Designing a minibinder against alkylmercury lyase

The target is a Streptomyces alkylmercury lyase, and the site on it consists mostly of loops. The binder is a helical protein of 65 residues.

Target sequence: MHHNAMNIELLIVPDCPNTRTAADHLHQELDRLDLRDVTFRTRTITSQAEAEAAHFTGSPTILIDGSDPFAEPGRAPGPTCRMYRAPEGLPGVPTANQLRGALADALRGEPVARHPDR

Starting binder: NKEYRKKMESEERAIAQFMELIVENAADTEAGLPVFEWYLKKAKGMSKAMREYAKKLKKEFDEKR

Co-folded model of the target and the binder:
């Protein structure tokens, strides 16, 4: 009744070089947040039609409760391999810090998008 | 029918743009190498123009990294 379990999906393309890293980051950050009972499922996207239906803009995509917390406006759906922007460059997955922030926001049920300087 | 050709052309352009982005950042992204190689493999199944362009981009990538 109070189990508002977080639903996580990992969307990928075949032979994506970043699948293992994305899965490792997910496991690591779920463990750090004491959410070891939260699991995720993996879906493989193989066609443009599938990508359009899923609004998938590149592998790997992490959906938290059906939403991509790292979505970039204007990026077209496609069965592609994406890069992420981070302070340290252009990684192939969200960084551990980025992912932790997204998971923590989902736990609160609302994003903390902006705080007046605390 | 023309719609199919537009989609195929669009997909090739999108792939080329991602490869170009990785080449532009070649000195600054270790993670770009495996993604670029993934795109090289994908390009092998595409048009002759795309395959030739991918080879050009590979030479540029190798020079910059």
């Amino acid at each position: 009744m109070h189990h508002n379990a977080m639903n996580i999906e990992l969307l990928i393309v075949p032979d994506c070089p970043n699948t293992r890293t994305a899965a490792d980051h997910l496991h690591q950050e779920l463990d750090r947040l004491d959410l070891r009972d939260v699991t995720f499922r993996t879906r493989t996207i193989t066609s443009q039609a599938e990508a359009e239906a899923a609004h998938f803009t590149g592998s790997p995509t992490i959906l938290i409760d059906g939403s991509d917390p790292f979505a970039e406006p204007g990026r077209a759906p496609g069965p592609t391999c994406r890069m992420y922007r981070a302070p340290e460059g252009l990684p192939g997955v969200p960084t551990a810090n980025q992912l932790r922030g997204a998971l923590a926001d989902a736990l609160r049920g609302e994003p903390v998008a902006r705080h007046p300087d605390r | 029918n023309k719609e199919y050709r537009k989609k195929m052309e669009s997909e090739e352009r999108a792939i080329a743009q991602f490869m170009e982005l990785i080449v532009e950042n070649a000195a600054d992204t270790e993670a770009g190498l495996p993604v670029f190689e993934w795109y090289l493999k994908k390009a092998k199944g595409m048009s002759k123009a795309m395959r030739e362009y991918a080879k050009k981009l590979k030479k540029e990538f190798d020079e910059k990294r």

All structures and outcomes here are computed predictions, and none is confirmed by experiment.

The starting binder meets the target with its second and third helices and the loop between them. Each candidate edits the best design so far and is compared with it.

1. What does p.Phe18Ile/p.Ala31Tyr do to the starting binder? It is predicted to weaken binding. Originally, Phe18 in binder helix 2 lies against target Arg75, and Ala31 in helix 3 against target Pro91. The candidate cannot be placed reliably, so either the lost ring or the added bulk could be responsible.

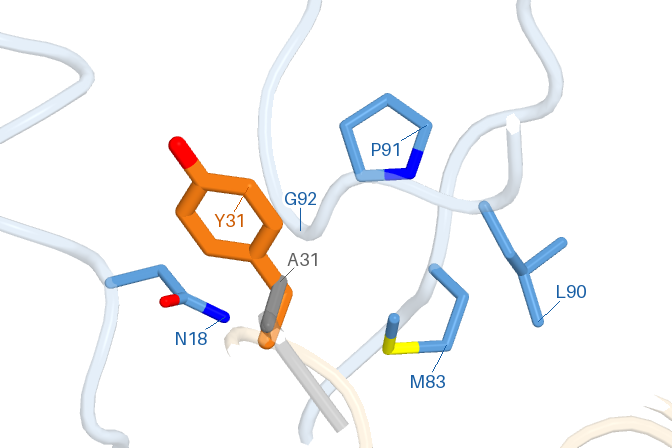
The p.Ala31Tyr edit, with the old side chain gray, the new one orange and target residues, including Leu90 and Pro91, blue. Only one of the repeated predictions is pictured each time, with dashes for its possible hydrogen bonds; the text follows the consensus of the predictions, so the two can differ.

2. How does p.Leu21Ile fare? It is inferior by the score. Leu21, in binder helix 2, makes a hydrophobic contact with target Leu90. Isoleucine branches closer to the backbone and may fit there less well, though its own contacts are uncertain.

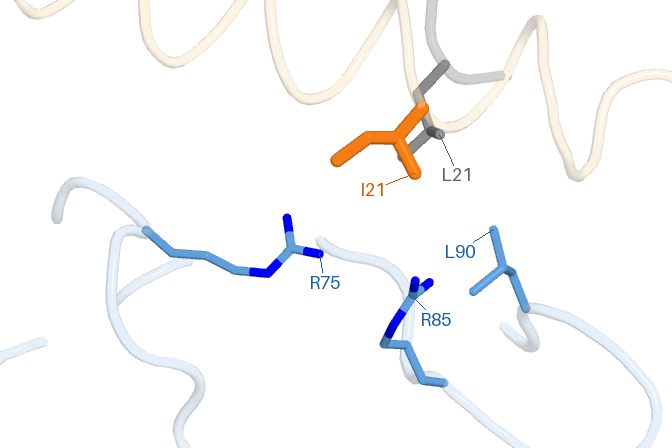
The p.Leu21Ile edit with target Arg75, Arg85 and Leu90.

3. What follows from p.Asn25Val/p.Thr29Met? The pair is expected to reduce affinity. Binder Asn25, in helix 2, rests on target Leu90, whose backbone forms a hydrogen bond with Thr29 in the binder's loop. Losing the threonine hydroxyl may matter, but no dependable structure emerges and neither edit is tested alone.

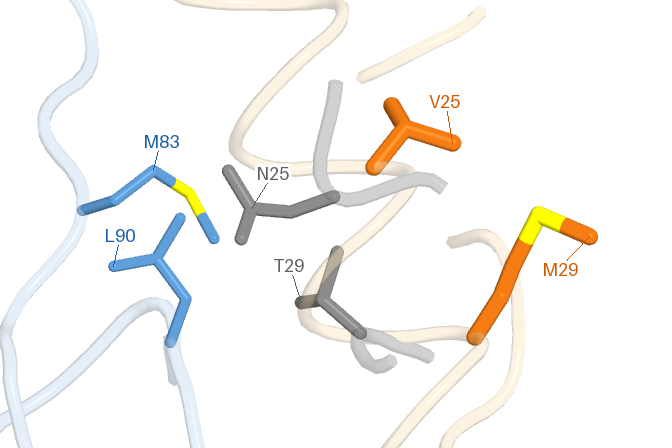
The p.Asn25Val/p.Thr29Met edits laid onto the earlier pose, with target Met83 and Leu90.

4. How does p.Leu21Met/p.Lys41Arg compare? Weaker binding is predicted. A flexible methionine replaces the leucine that meets target Leu90, while Lys41, in binder helix 3, has no consistent partner to lose. A preference for leucine would agree with candidate 2, but the second edit and an uncertain placement leave this open.

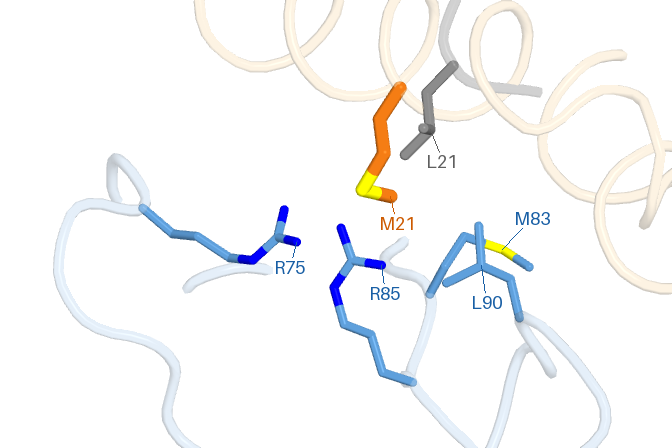
The p.Leu21Met edit with target Met83, Arg85 and Leu90.

5. What is the effect of p.Trp38Phe? It is expected to reduce affinity. Trp38, in binder helix 3, sits against target Val13, Asp15, Pro17, Thr80 and Cys81 and hydrogen-bonds to the backbone of target Pro14. Phenylalanine's position is unresolved, but its smaller ring and lack of an NH donor plausibly explain the loss.

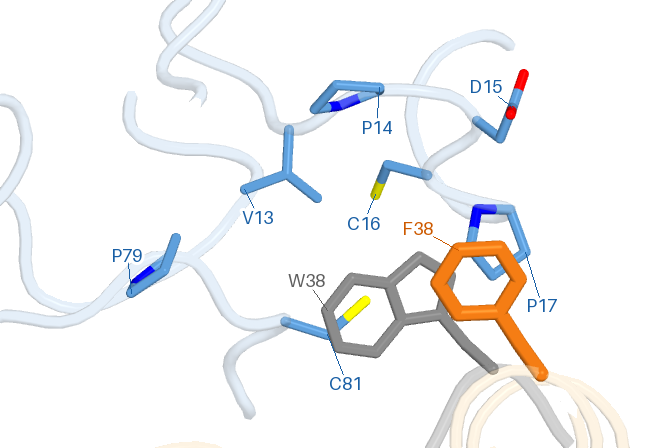
The p.Trp38Phe edit with target Val13 through Pro17, Pro79 and Cys81.

6. What happens with p.Ser10Arg/p.Tyr39Gln? The pair is predicted to strengthen binding greatly, and both edits are carried forward. In binder helix 2, Ser10 has no regular partner, whereas the long, positive Arg10 forms a salt bridge with target Glu52. In helix 3, Gln39 keeps tyrosine's contact with target Thr80 and its hydrogen bond to the target Cys81 backbone, using a smaller side chain. Elsewhere, binder Glu11 gains contact with target Gln48, binder Gln17 bonds to the target Ala76 backbone, and binder Phe18 trades target Arg75 for Cys81. Binder Thr29 loses its bond to target Leu90. The binder seems to resettle, and neither edit can be credited alone.

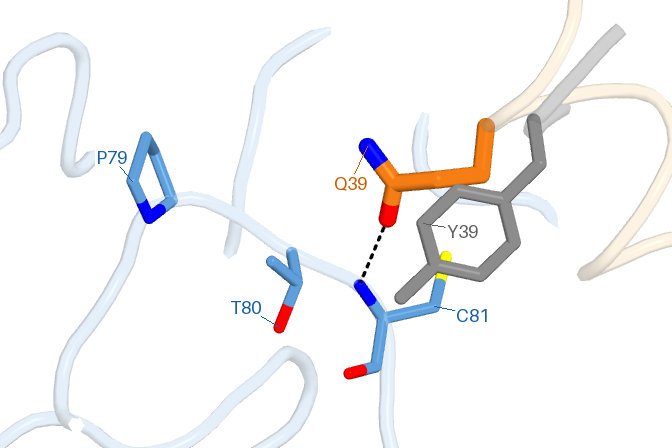
The p.Tyr39Gln edit with target Pro79, Thr80 and Cys81.

7. How does p.Glu11Arg affect this design? It is far inferior by the score. Glu11, in binder helix 2, leans on target Gln48 and Pro79. Arginine is longer and oppositely charged, and either property could disturb that fit, but there is no trustworthy complex to show which.

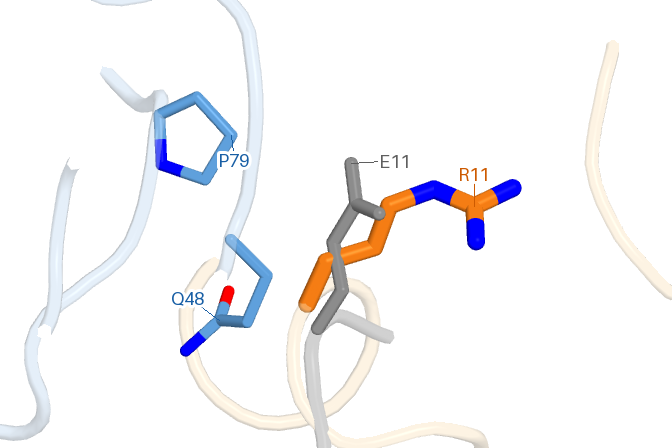
The p.Glu11Arg edit with target Gln48 and Pro79.

8. What does p.Ile15Leu do? It is expected to reduce affinity sharply. Ile15, in binder helix 2, touches target Thr80, and the leucine version has no clear placement. Altered branching may crowd the site, but the contacts do not explain so large an effect.

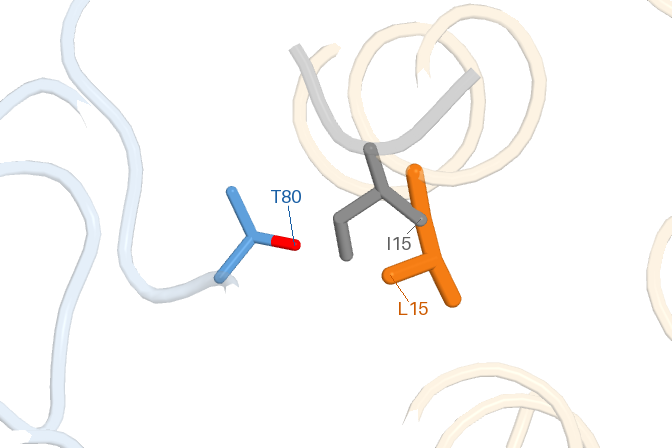
The p.Ile15Leu edit with target Thr80.

9. What comes of p.Gln17His? Binding is predicted to be much weaker. Gln17, in binder helix 2, hydrogen-bonds to the backbone of target Ala76. Histidine's contacts are uncertain, but its rigid ring may be unable to match the reach and angle of the flexible amide.

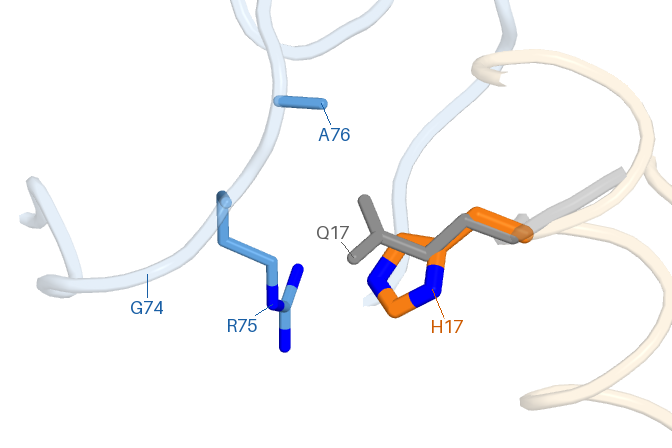
The p.Gln17His edit laid onto the earlier pose, with target Gly74, Arg75 and Ala76.

10. Where does p.Ala14Tyr/p.Gln17Phe rank? By the score, it is far inferior. Ala14, in binder helix 2, grazes target Gln48, Ala76, Pro77, Gly78 and Thr80, suggesting little room for tyrosine. Phenylalanine cannot make the side-chain hydrogen bond of binder Gln17. With no reliable structure, either explanation could hold.

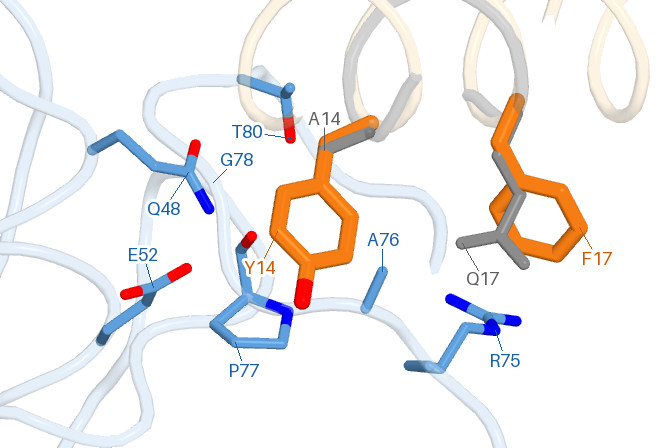
The p.Ala14Tyr/p.Gln17Phe edits laid onto the earlier pose, with target Gln48 and Arg75 through Gly78.

11. What about p.Asn25Trp/p.Pro34Leu? Predicted affinity is about unchanged, and the edits are not kept. Binder Trp25 only brushes target Leu90, where asparagine sits closely, while Leu34 in helix 3 meets target Pro17 more fully than proline does. Binder Trp38 gains contact with target Cys16 and binder Lys42 forms a salt bridge with target Asp15, but binder Leu21 leaves target Met83. These gains and losses may cancel.

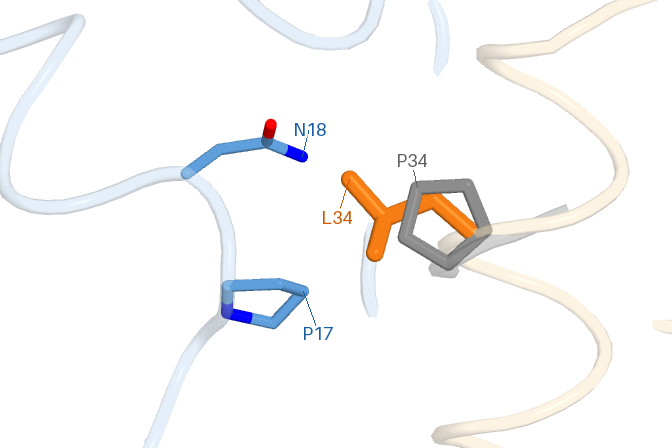
The p.Pro34Leu edit with target Pro17 and Asn18.

12. How does p.Glu11Lys/p.Ala14Gln perform? It is predicted to weaken binding greatly. Lysine reverses the charge beside target Gln48 and Pro79, and glutamine adds bulk where alanine skims the target loop around Ala76. Either could interfere, and the resulting arrangement is unclear.

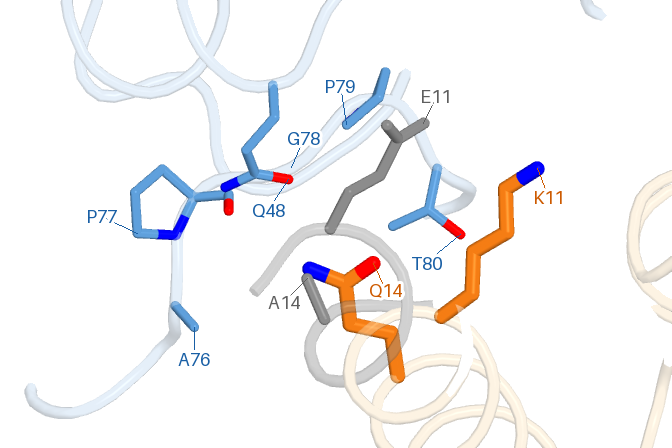
The p.Glu11Lys/p.Ala14Gln edits with target Gln48 and Ala76 through Thr80.

13. What results from p.Glu11Thr/p.Gln39Asn? A large reduction in affinity is expected. Both side chains shorten, so threonine may fall short of target Gln48 and Pro79, and asparagine may miss the target Cys81 backbone. The prediction is too uncertain to confirm either idea.

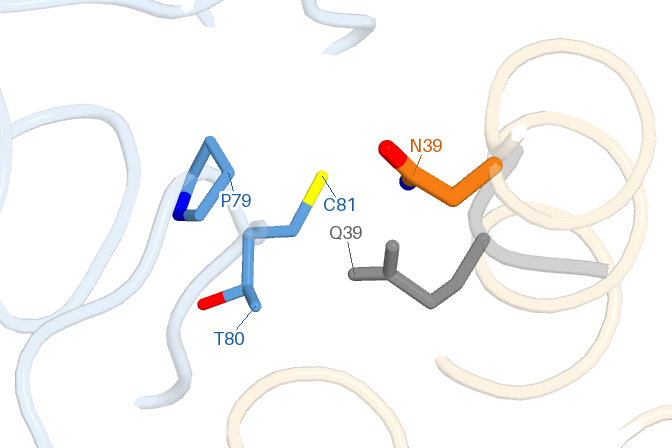
The p.Gln39Asn edit laid onto the earlier pose, with target Pro79, Thr80 and Cys81.

14. How does p.Arg10Glu fare? It is far inferior by the score. The edit removes the salt bridge to target Glu52 and probably puts like charges close together. Although the new contacts are unknown, this lone edit supports a role for the binder's arginine.

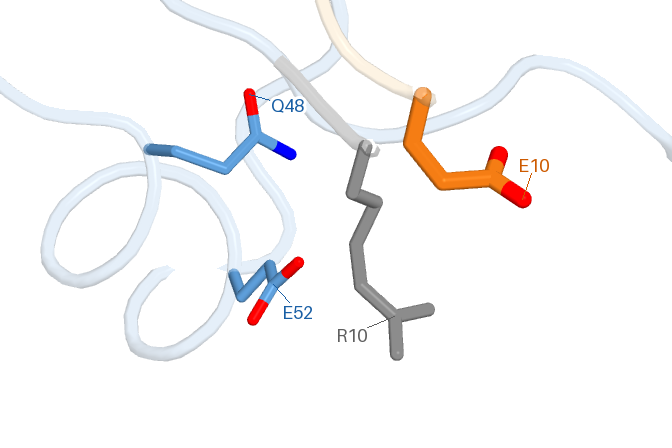
The p.Arg10Glu edit with target Gln48 and Glu52.

15. What does p.Glu11Tyr/p.Phe18Leu do? It is expected to reduce affinity substantially. Binder Phe18 lies along target Thr80, Cys81, Arg82 and Met83, a stretch that leucine may cover poorly, while tyrosine may crowd target Gln48 and Pro79. No convincing placement is found, and the two effects cannot be separated.

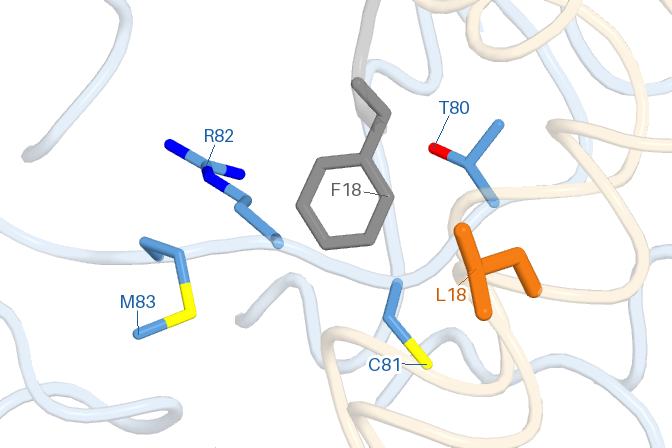
The p.Phe18Leu edit laid onto the earlier pose, with target Thr80 through Met83.

16. What is the effect of p.Asn25Glu? It is expected to enhance affinity and joins the best design so far. Binder Asn25 rests on target Leu90, whereas Glu25 forms a salt bridge with target Arg85. That charge pairing probably supplies the gain, which comes even as binder Ile15 loses contact with target Thr80.

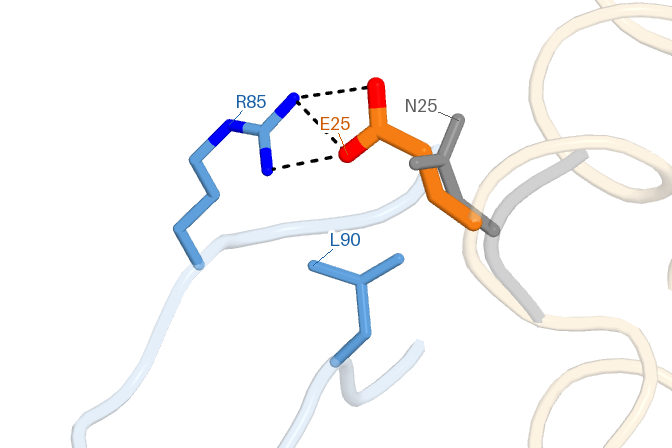
The p.Asn25Glu edit with target Arg85 and Leu90.

17. How does p.Phe18Gln compare? It is superior by the score and is kept. Binder Gln18 gives up the ring's contacts with target Cys81 and Met83 but stays against Thr80 and Arg82, adding hydrogen bonds to target Thr80 and the Thr57 backbone. Binder Gln17 now also touches target Arg75 and bonds to the Gly74 backbone, and binder Ile15 returns to target Thr80. Binder Trp38 loses a bond to the target Asp15 backbone, and binder Gln39 leaves target Thr80. The new amide apparently satisfies polar groups that hydrophobic side chains cannot.

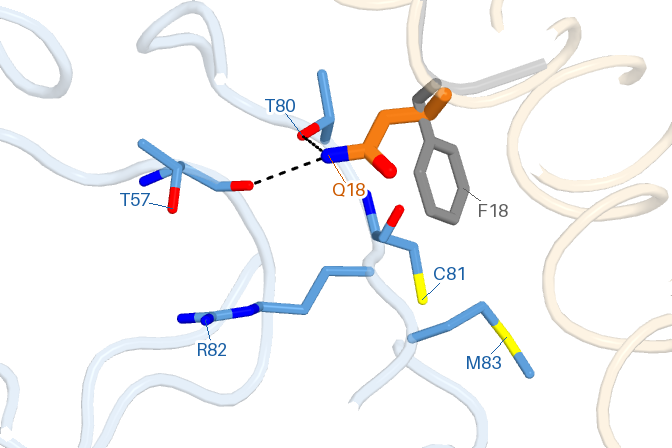
The p.Phe18Gln edit with target Thr57 and Thr80 through Met83.

The best design overall is candidate 17, which carries p.Ser10Arg/p.Phe18Gln/p.Asn25Glu/p.Tyr39Gln. It is far superior to the start by the score, and its interface is predicted with confidence.

Final binder: NKEYRKKMEREERAIAQQMELIVEEAADTEAGLPVFEWQLKKAKGMSKAMREYAKKLKKEFDEKR

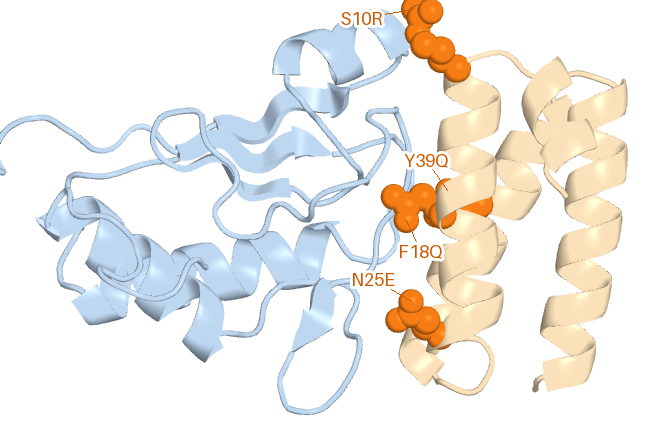
The final complex, with the target pale blue, the binder pale orange and side chains that differ from the start as orange spheres.

Along binder helix 2, the predictions favor complementary charges: arginine at 10 for target Glu52 and glutamate at 25 for target Arg85. Between them, they favor glutamines at 17 and 18 to bond with the target's loop backbones, along with glutamate at 11, a small alanine at 14 and isoleucine at 15. On helix 3, they favor tryptophan at 38 to span the target loops around Pro14 and Cys81, and glutamine at 39 to reach the Cys81 backbone. Binder Ala31, Pro34 and Val35 add nonpolar contacts.

The predictions argue against reversing the charge at binder position 10 or 11, putting a ring at 17, shrinking the ring at 38, or exchanging leucine and isoleucine at 15 or, in the starting design, at 21. Bulk at 14 or 31 and a shorter amide at 39 also look unfavorable, although that evidence comes only from paired edits.